A minibinder for a Jeotgalibacillus adenosylcobinamide kinase

The binder covers a largely hydrophobic surface formed by helices and neighbouring loops of the target, adenosylcobinamide kinase from Jeotgalibacillus. Nothing here is measured: the structures and the effects on binding all come from prediction.

The target sequence, possibly one domain of the enzyme: MGTVTVVIGGVRSGKTGWAEREALNRQKAIGGNLVYLASGVSFDREMKERIERHQRDRADGRWLTIEQPVNLPEALDQIPERGIVVWDCVTTWLTNELMRGSERAQIFHELSYFIKSVRMQADLYIVSNEVLSEPVFIEGFTSVYQRLIGEIHQMLVKESNRAFEMEAGLALIRKGEMLR

The starting binder, 68 residues long: MDFFDKVLNMAKNLFKFSDEEAEEAREKFKDEEPDYSDFEDDEEGFFAYVFEMLQKFYDFIEEKRRRR

Here is the predicted structure of the unmutated complex.
Amino acid sequence: MGTVTVVIGGVRSGKTGWAEREALNRQKAIGGNLVYLASGVSFDREMKERIERHQRDRADGRWLTIEQPVNLPEALDQIPERGIVVWDCVTTWLTNELMRGSERAQIFHELSYFIKSVRMQADLYIVSNEVLSEPVFIEGFTSVYQRLIGEIHQMLVKESNRAFEMEAGLALIRKGEMLR
Amino acid sequence: MDFFDKVLNMAKNLFKFSDEEAEEAREKFKDEEPDYSDFEDDEEGFFAYVFEMLQKFYDFIEEKRRRR
């Protein structure tokens, strides 16, 4: 069973860079194949170009890049045995699934199935955005979306071996131990 | 389906809008598609648009529901 690590942080908190560095250190320690699993969304040419530039920078580090904005199980047969997977980002994935009409139960089932399936063959680093780091205070709707994100984060931490919170560029351990 | 319509569909499912309510929201806000060139970061602009539109859809429909 592979190790599952969750890192949650706000925009520009350094969460992706941290996860990538941890995955590289893991590879140096135990070997294996690096995978960047991108669940970002491109919604016009300019944003698509920025996303692609970001992903190209990772390619020079010998990462296999998989683009999977929705339907995470479709990525499973692209993940190699003894993989080290960085999944970026849960929050964007959730939004993509909601935009295509996925129901809450389907979302939780898909996420659980994906995590359990990946850890049978690979280490998994899950990157998620703490969407509430900016103040947004409106009765009703924001709490529905924020509640959903929070429930997903609670599930991710529960299913993980290690959980970290990124604050001001620092990774704070919330569950588990640092890997050697 | 354009990005506005995708976010409206998201709101419909999250907030349980009827088909009529979704169409009313669509008519109210159909010209509010953002100019993505103003965003500094793909994720930042993405969430800013999504949150703003979800808020507008919800507030509009809830106000109509209270008036009924």

The binder meets the target mainly through its first and third helices. Each variant is built on, and compared with, the working design, meaning the best so far. Mutations are always in the binder.

What does Q to E at position 55 do? The third-helix glutamine rests on the target's I138 and F141. Predicted binding is unchanged, so Q55 stays. Glutamate keeps only I138, and its charge appears tolerated.

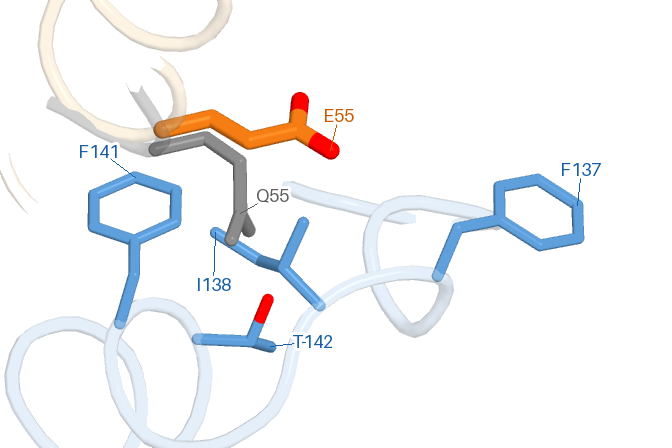
Q to E at position 55 near target I138 and F141, with the old side chain gray, the new one orange and target residues blue. These views use one predicted model apiece and draw its polar contacts as dashes; the text follows the consensus of the predictions, so the two can differ.

What about N to V at position 13 with Y to L at position 58? The first-helix asparagine grazes target L98 and G101, while the third-helix tyrosine lies against F141. Predicted binding is greatly improved, and both mutations enter the working design. The binder shifts, V13 packs against target L98, G101 and S102, and L58 has no steady contact. Nonpolar valine may suit that spot better, though the credit cannot be divided.

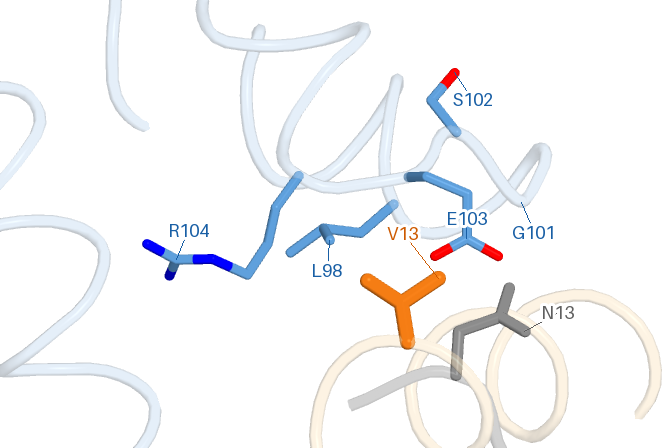
N to V at position 13, with target L98, G101 and S102.

How does N to D at position 9 fare? This first-helix asparagine hydrogen-bonds to the backbone of target M99 and touches G101. Predicted binding is sharply reduced, and no reliable pose emerges. Asparagine probably donates to a backbone carbonyl, which aspartate cannot do.

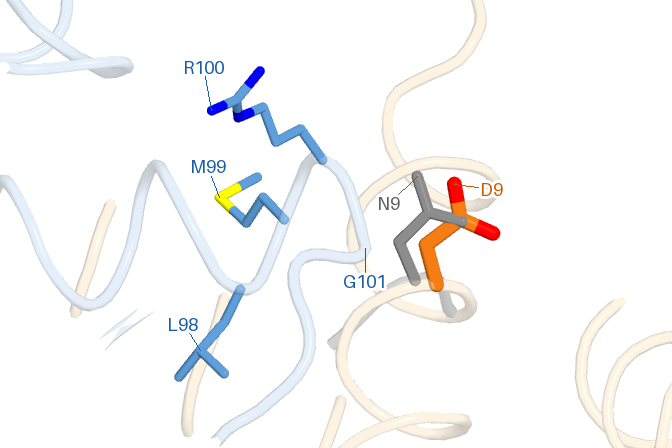
N to D at position 9, with target M99 and G101.

What follows from K to L at position 6 plus F to I at position 46? The first-helix lysine touches target M99, and the third-helix phenylalanine spans V41, F43 and M99. The pair greatly reduces predicted binding. The pose moves, with L6 still on M99 but I46 reaching only F43. Losing the broad ring is a plausible cause, though neither mutation is tested alone.

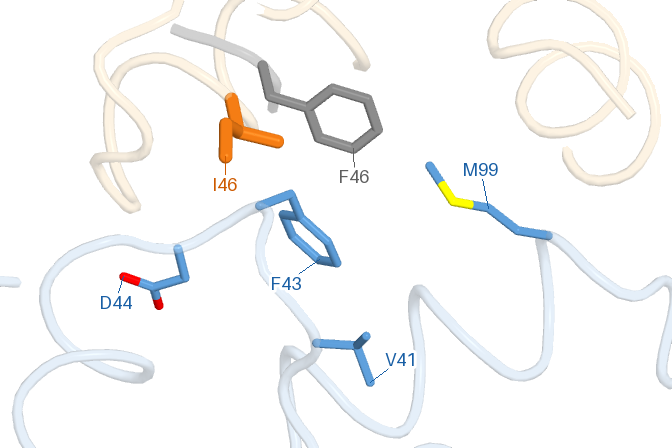
F to I at position 46, with target V41, F43 and M99.

And D to W at position 41? This loop aspartate only brushes target R50. Predicted binding stays level, and the variant is set aside. Tryptophan reaches target F43 and other contacts appear nearby, without evident benefit.

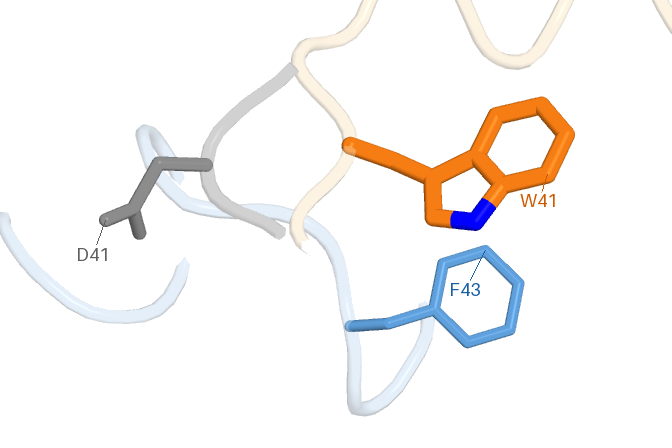
D to W at position 41 beside target F43, with the old binder laid onto the new pose.

What comes of S to T at position 18 with E to P at position 43? The loop serine has no lasting target contact, and the third-helix glutamate skims V41 and T92. Predicted binding is unchanged, so neither is kept. Threonine stays clear and proline just grazes target F43 and D44, suggesting both positions are peripheral.

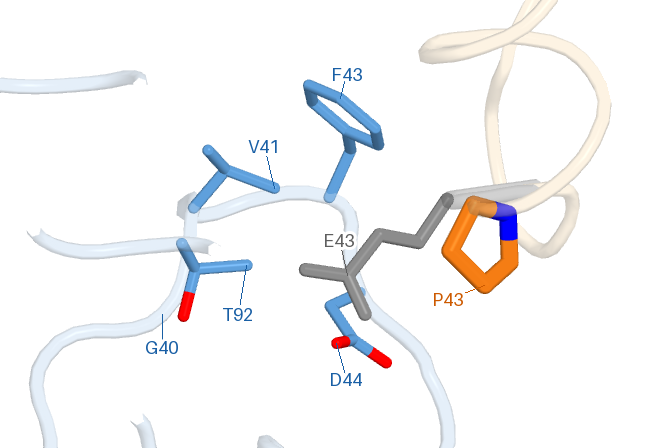
E to P at position 43, with target V41, F43, D44 and T92.

What does F to S at position 47 do? This third-helix ring sits on target V41 and T95. Predicted binding is reduced. Serine makes no steady contact, presumably being too small and polar to cover that surface.

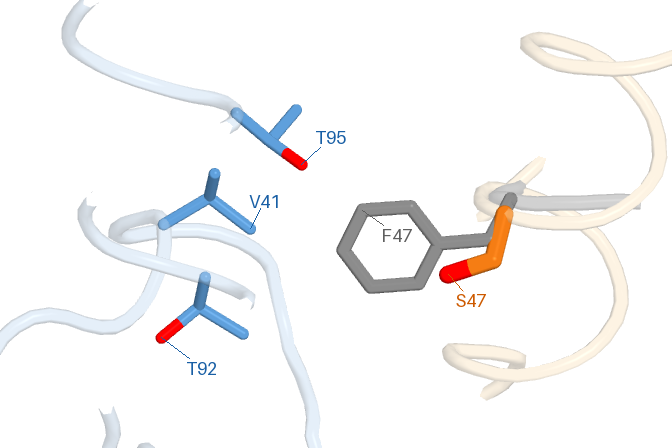
F to S at position 47, with target V41 and T95.

How about L to H at position 14? The first-helix leucine nestles against target L98 and V144. The result is a large reduction in predicted binding. No dependable pose is found, perhaps because a polar ring fits poorly between those hydrocarbon side chains.

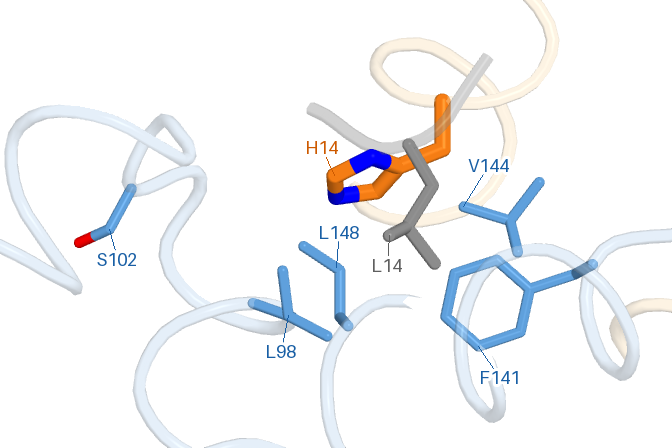
L to H at position 14, with target L98 and V144.

What happens with V to T at position 13? Valine contacts target L98, G101 and S102. Predicted binding holds steady, and valine remains. Threonine touches L98 and E103 and hydrogen-bonds to the S102 backbone, so a similar branched shape seems to serve equally well.

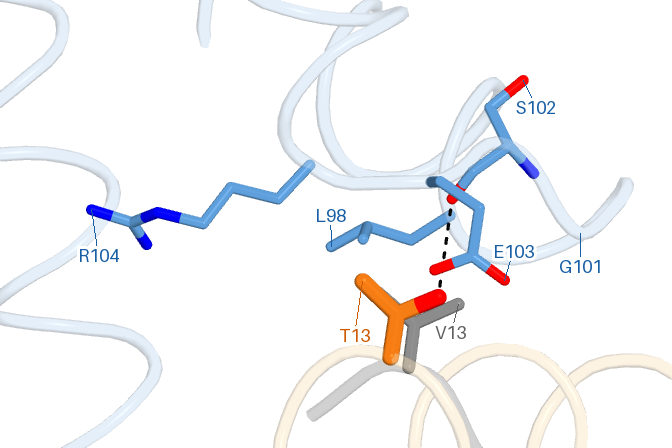
V to T at position 13, with target L98, S102 and E103.

And L to G at position 54? This third-helix leucine leans on target F141. Predicted binding is improved, and glycine is carried forward. It hardly touches F141, but the binder resettles, bringing its M10 onto that ring and its F3 onto target F43 and M99, while some other contacts lapse. Glycine usually destabilizes helices, so the gain may come from the room it frees.

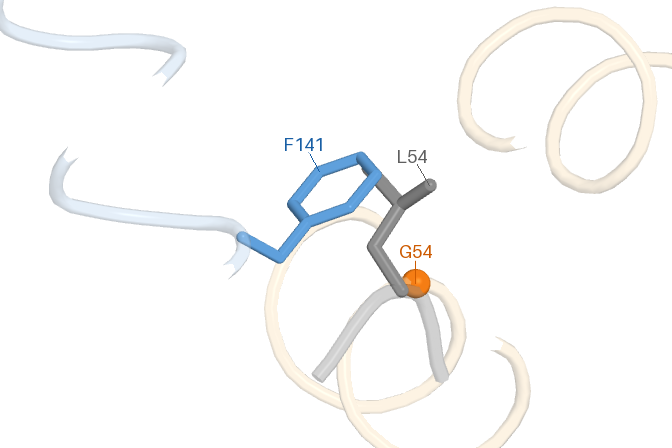
L to G at position 54, with target F141.

What about L to G at position 14 alongside F to M at position 46? The leucine touches target L98, F141 and V144, and the phenylalanine covers V41, F43, T95 and M99. Together they leave predicted binding much reduced. G14 merely skims V144 and M46 retains only F43. Either loss of hydrophobic packing could be responsible.

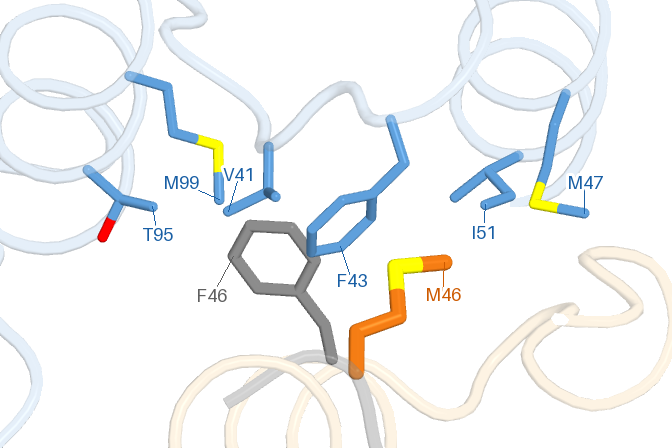
F to M at position 46, with target V41, F43, T95 and M99.

How does V to A at position 13 fare with Q to D at position 55? Valine now meets target G101 and S102, while glutamine touches F141 and hydrogen-bonds to its backbone. The variant has reduced predicted binding. D55 preserves both interactions, but A13 only brushes L98 and S102. That hints that alanine is too small, without clearing aspartate.

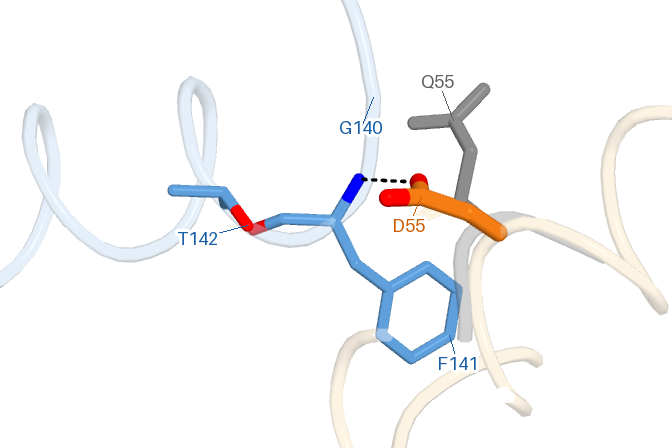
Q to D at position 55, with target G140, F141 and T142.

What does D to G at position 41 do? In the current pose, this aspartate forms a salt bridge with target R45. Predicted binding is unaffected, and D41 stays. Glycine scarcely touches R45 and E46, so the bridge apparently adds little.

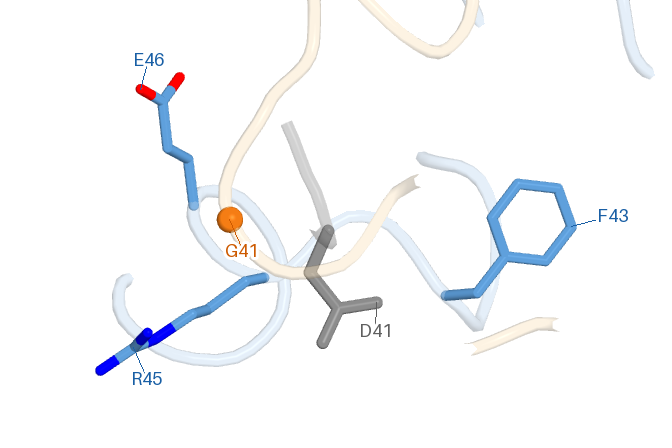
D to G at position 41, with target R45 and E46.

What follows from F to Y at position 51? This third-helix ring sits among target V131, L132, F141, T142 and Y145. Here predicted binding is reduced. Tyrosine holds only F141 and Y145, and its hydroxyl may be hard to accommodate in this mostly nonpolar recess.

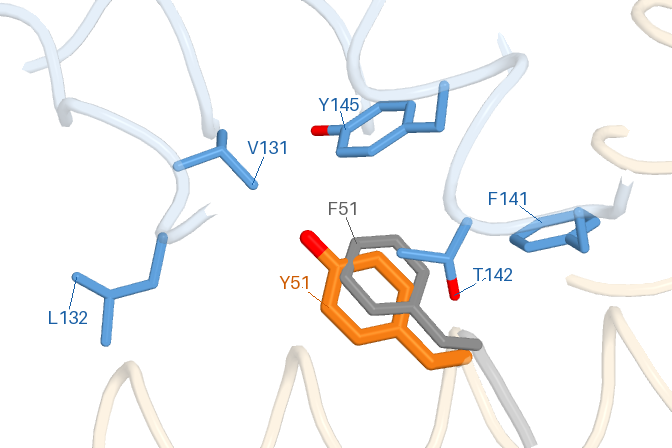
F to Y at position 51, with target V131, L132, F141, T142 and Y145.

And V to M at position 50? The third-helix valine touches target F141. This improves predicted binding, and methionine joins the working design. It packs on target M99 instead, while the binder's V13 regains L98 and a few other contacts fade. The longer, flexible side chain probably bridges the gap to M99 more easily.

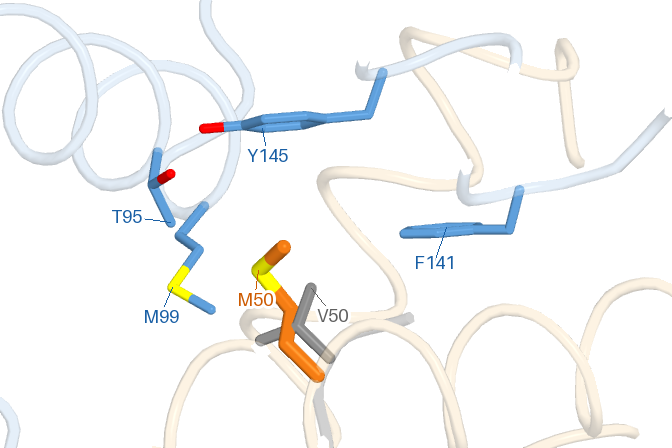
V to M at position 50, with target M99 and F141.

What about F to L at position 51? Phenylalanine now contacts target V131, F141, T142 and Y145. Predicted binding is unchanged, so F51 remains. Leucine keeps all but V131, suggesting that nonpolar character matters more here than an aromatic ring.

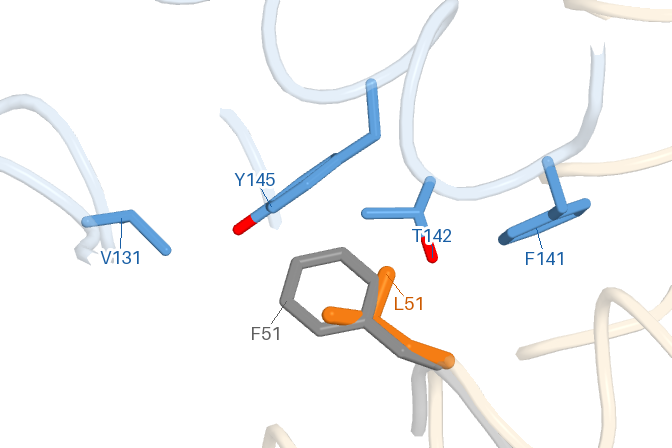
F to L at position 51, with target V131, F141, T142 and Y145.

The best design therefore carries V13, M50, G54 and L58. Its modelled interface is confident, and its predicted binding is greatly improved over the start.

Its sequence: MDFFDKVLNMAKVLFKFSDEEAEEAREKFKDEEPDYSDFEDDEEGFFAYMFEMGQKFLDFIEEKRRRR

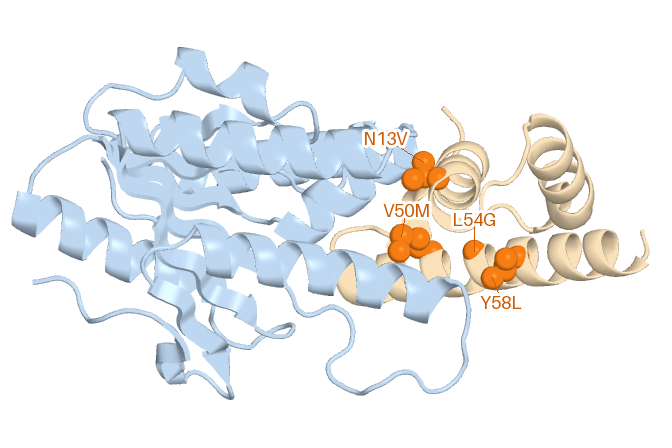
The final complex, with the target pale blue, the binder pale orange and side chains that differ from the start as orange spheres.

On the binder's first helix, the predictions favor asparagine at position 9 for the target's M99 backbone, valine or threonine at 13 beside L98 and S102, and leucine at 14 against L98 and V144. The binder's M10 and F15 also cover target F141, though neither is varied.

On the third helix, they favor phenylalanine at 47 over target T95, methionine at 50 against M99, phenylalanine or leucine at 51 near Y145, and glycine over leucine at 54. Keeping phenylalanine at 46 looks prudent, although that evidence comes only from paired mutations. Binder positions 18, 41 and 43 seem permissive. The predictions argue against aspartate at 9, histidine at 14, serine at 47 and tyrosine at 51, which put charge beside the target's backbone or polar groups against its hydrophobic surface.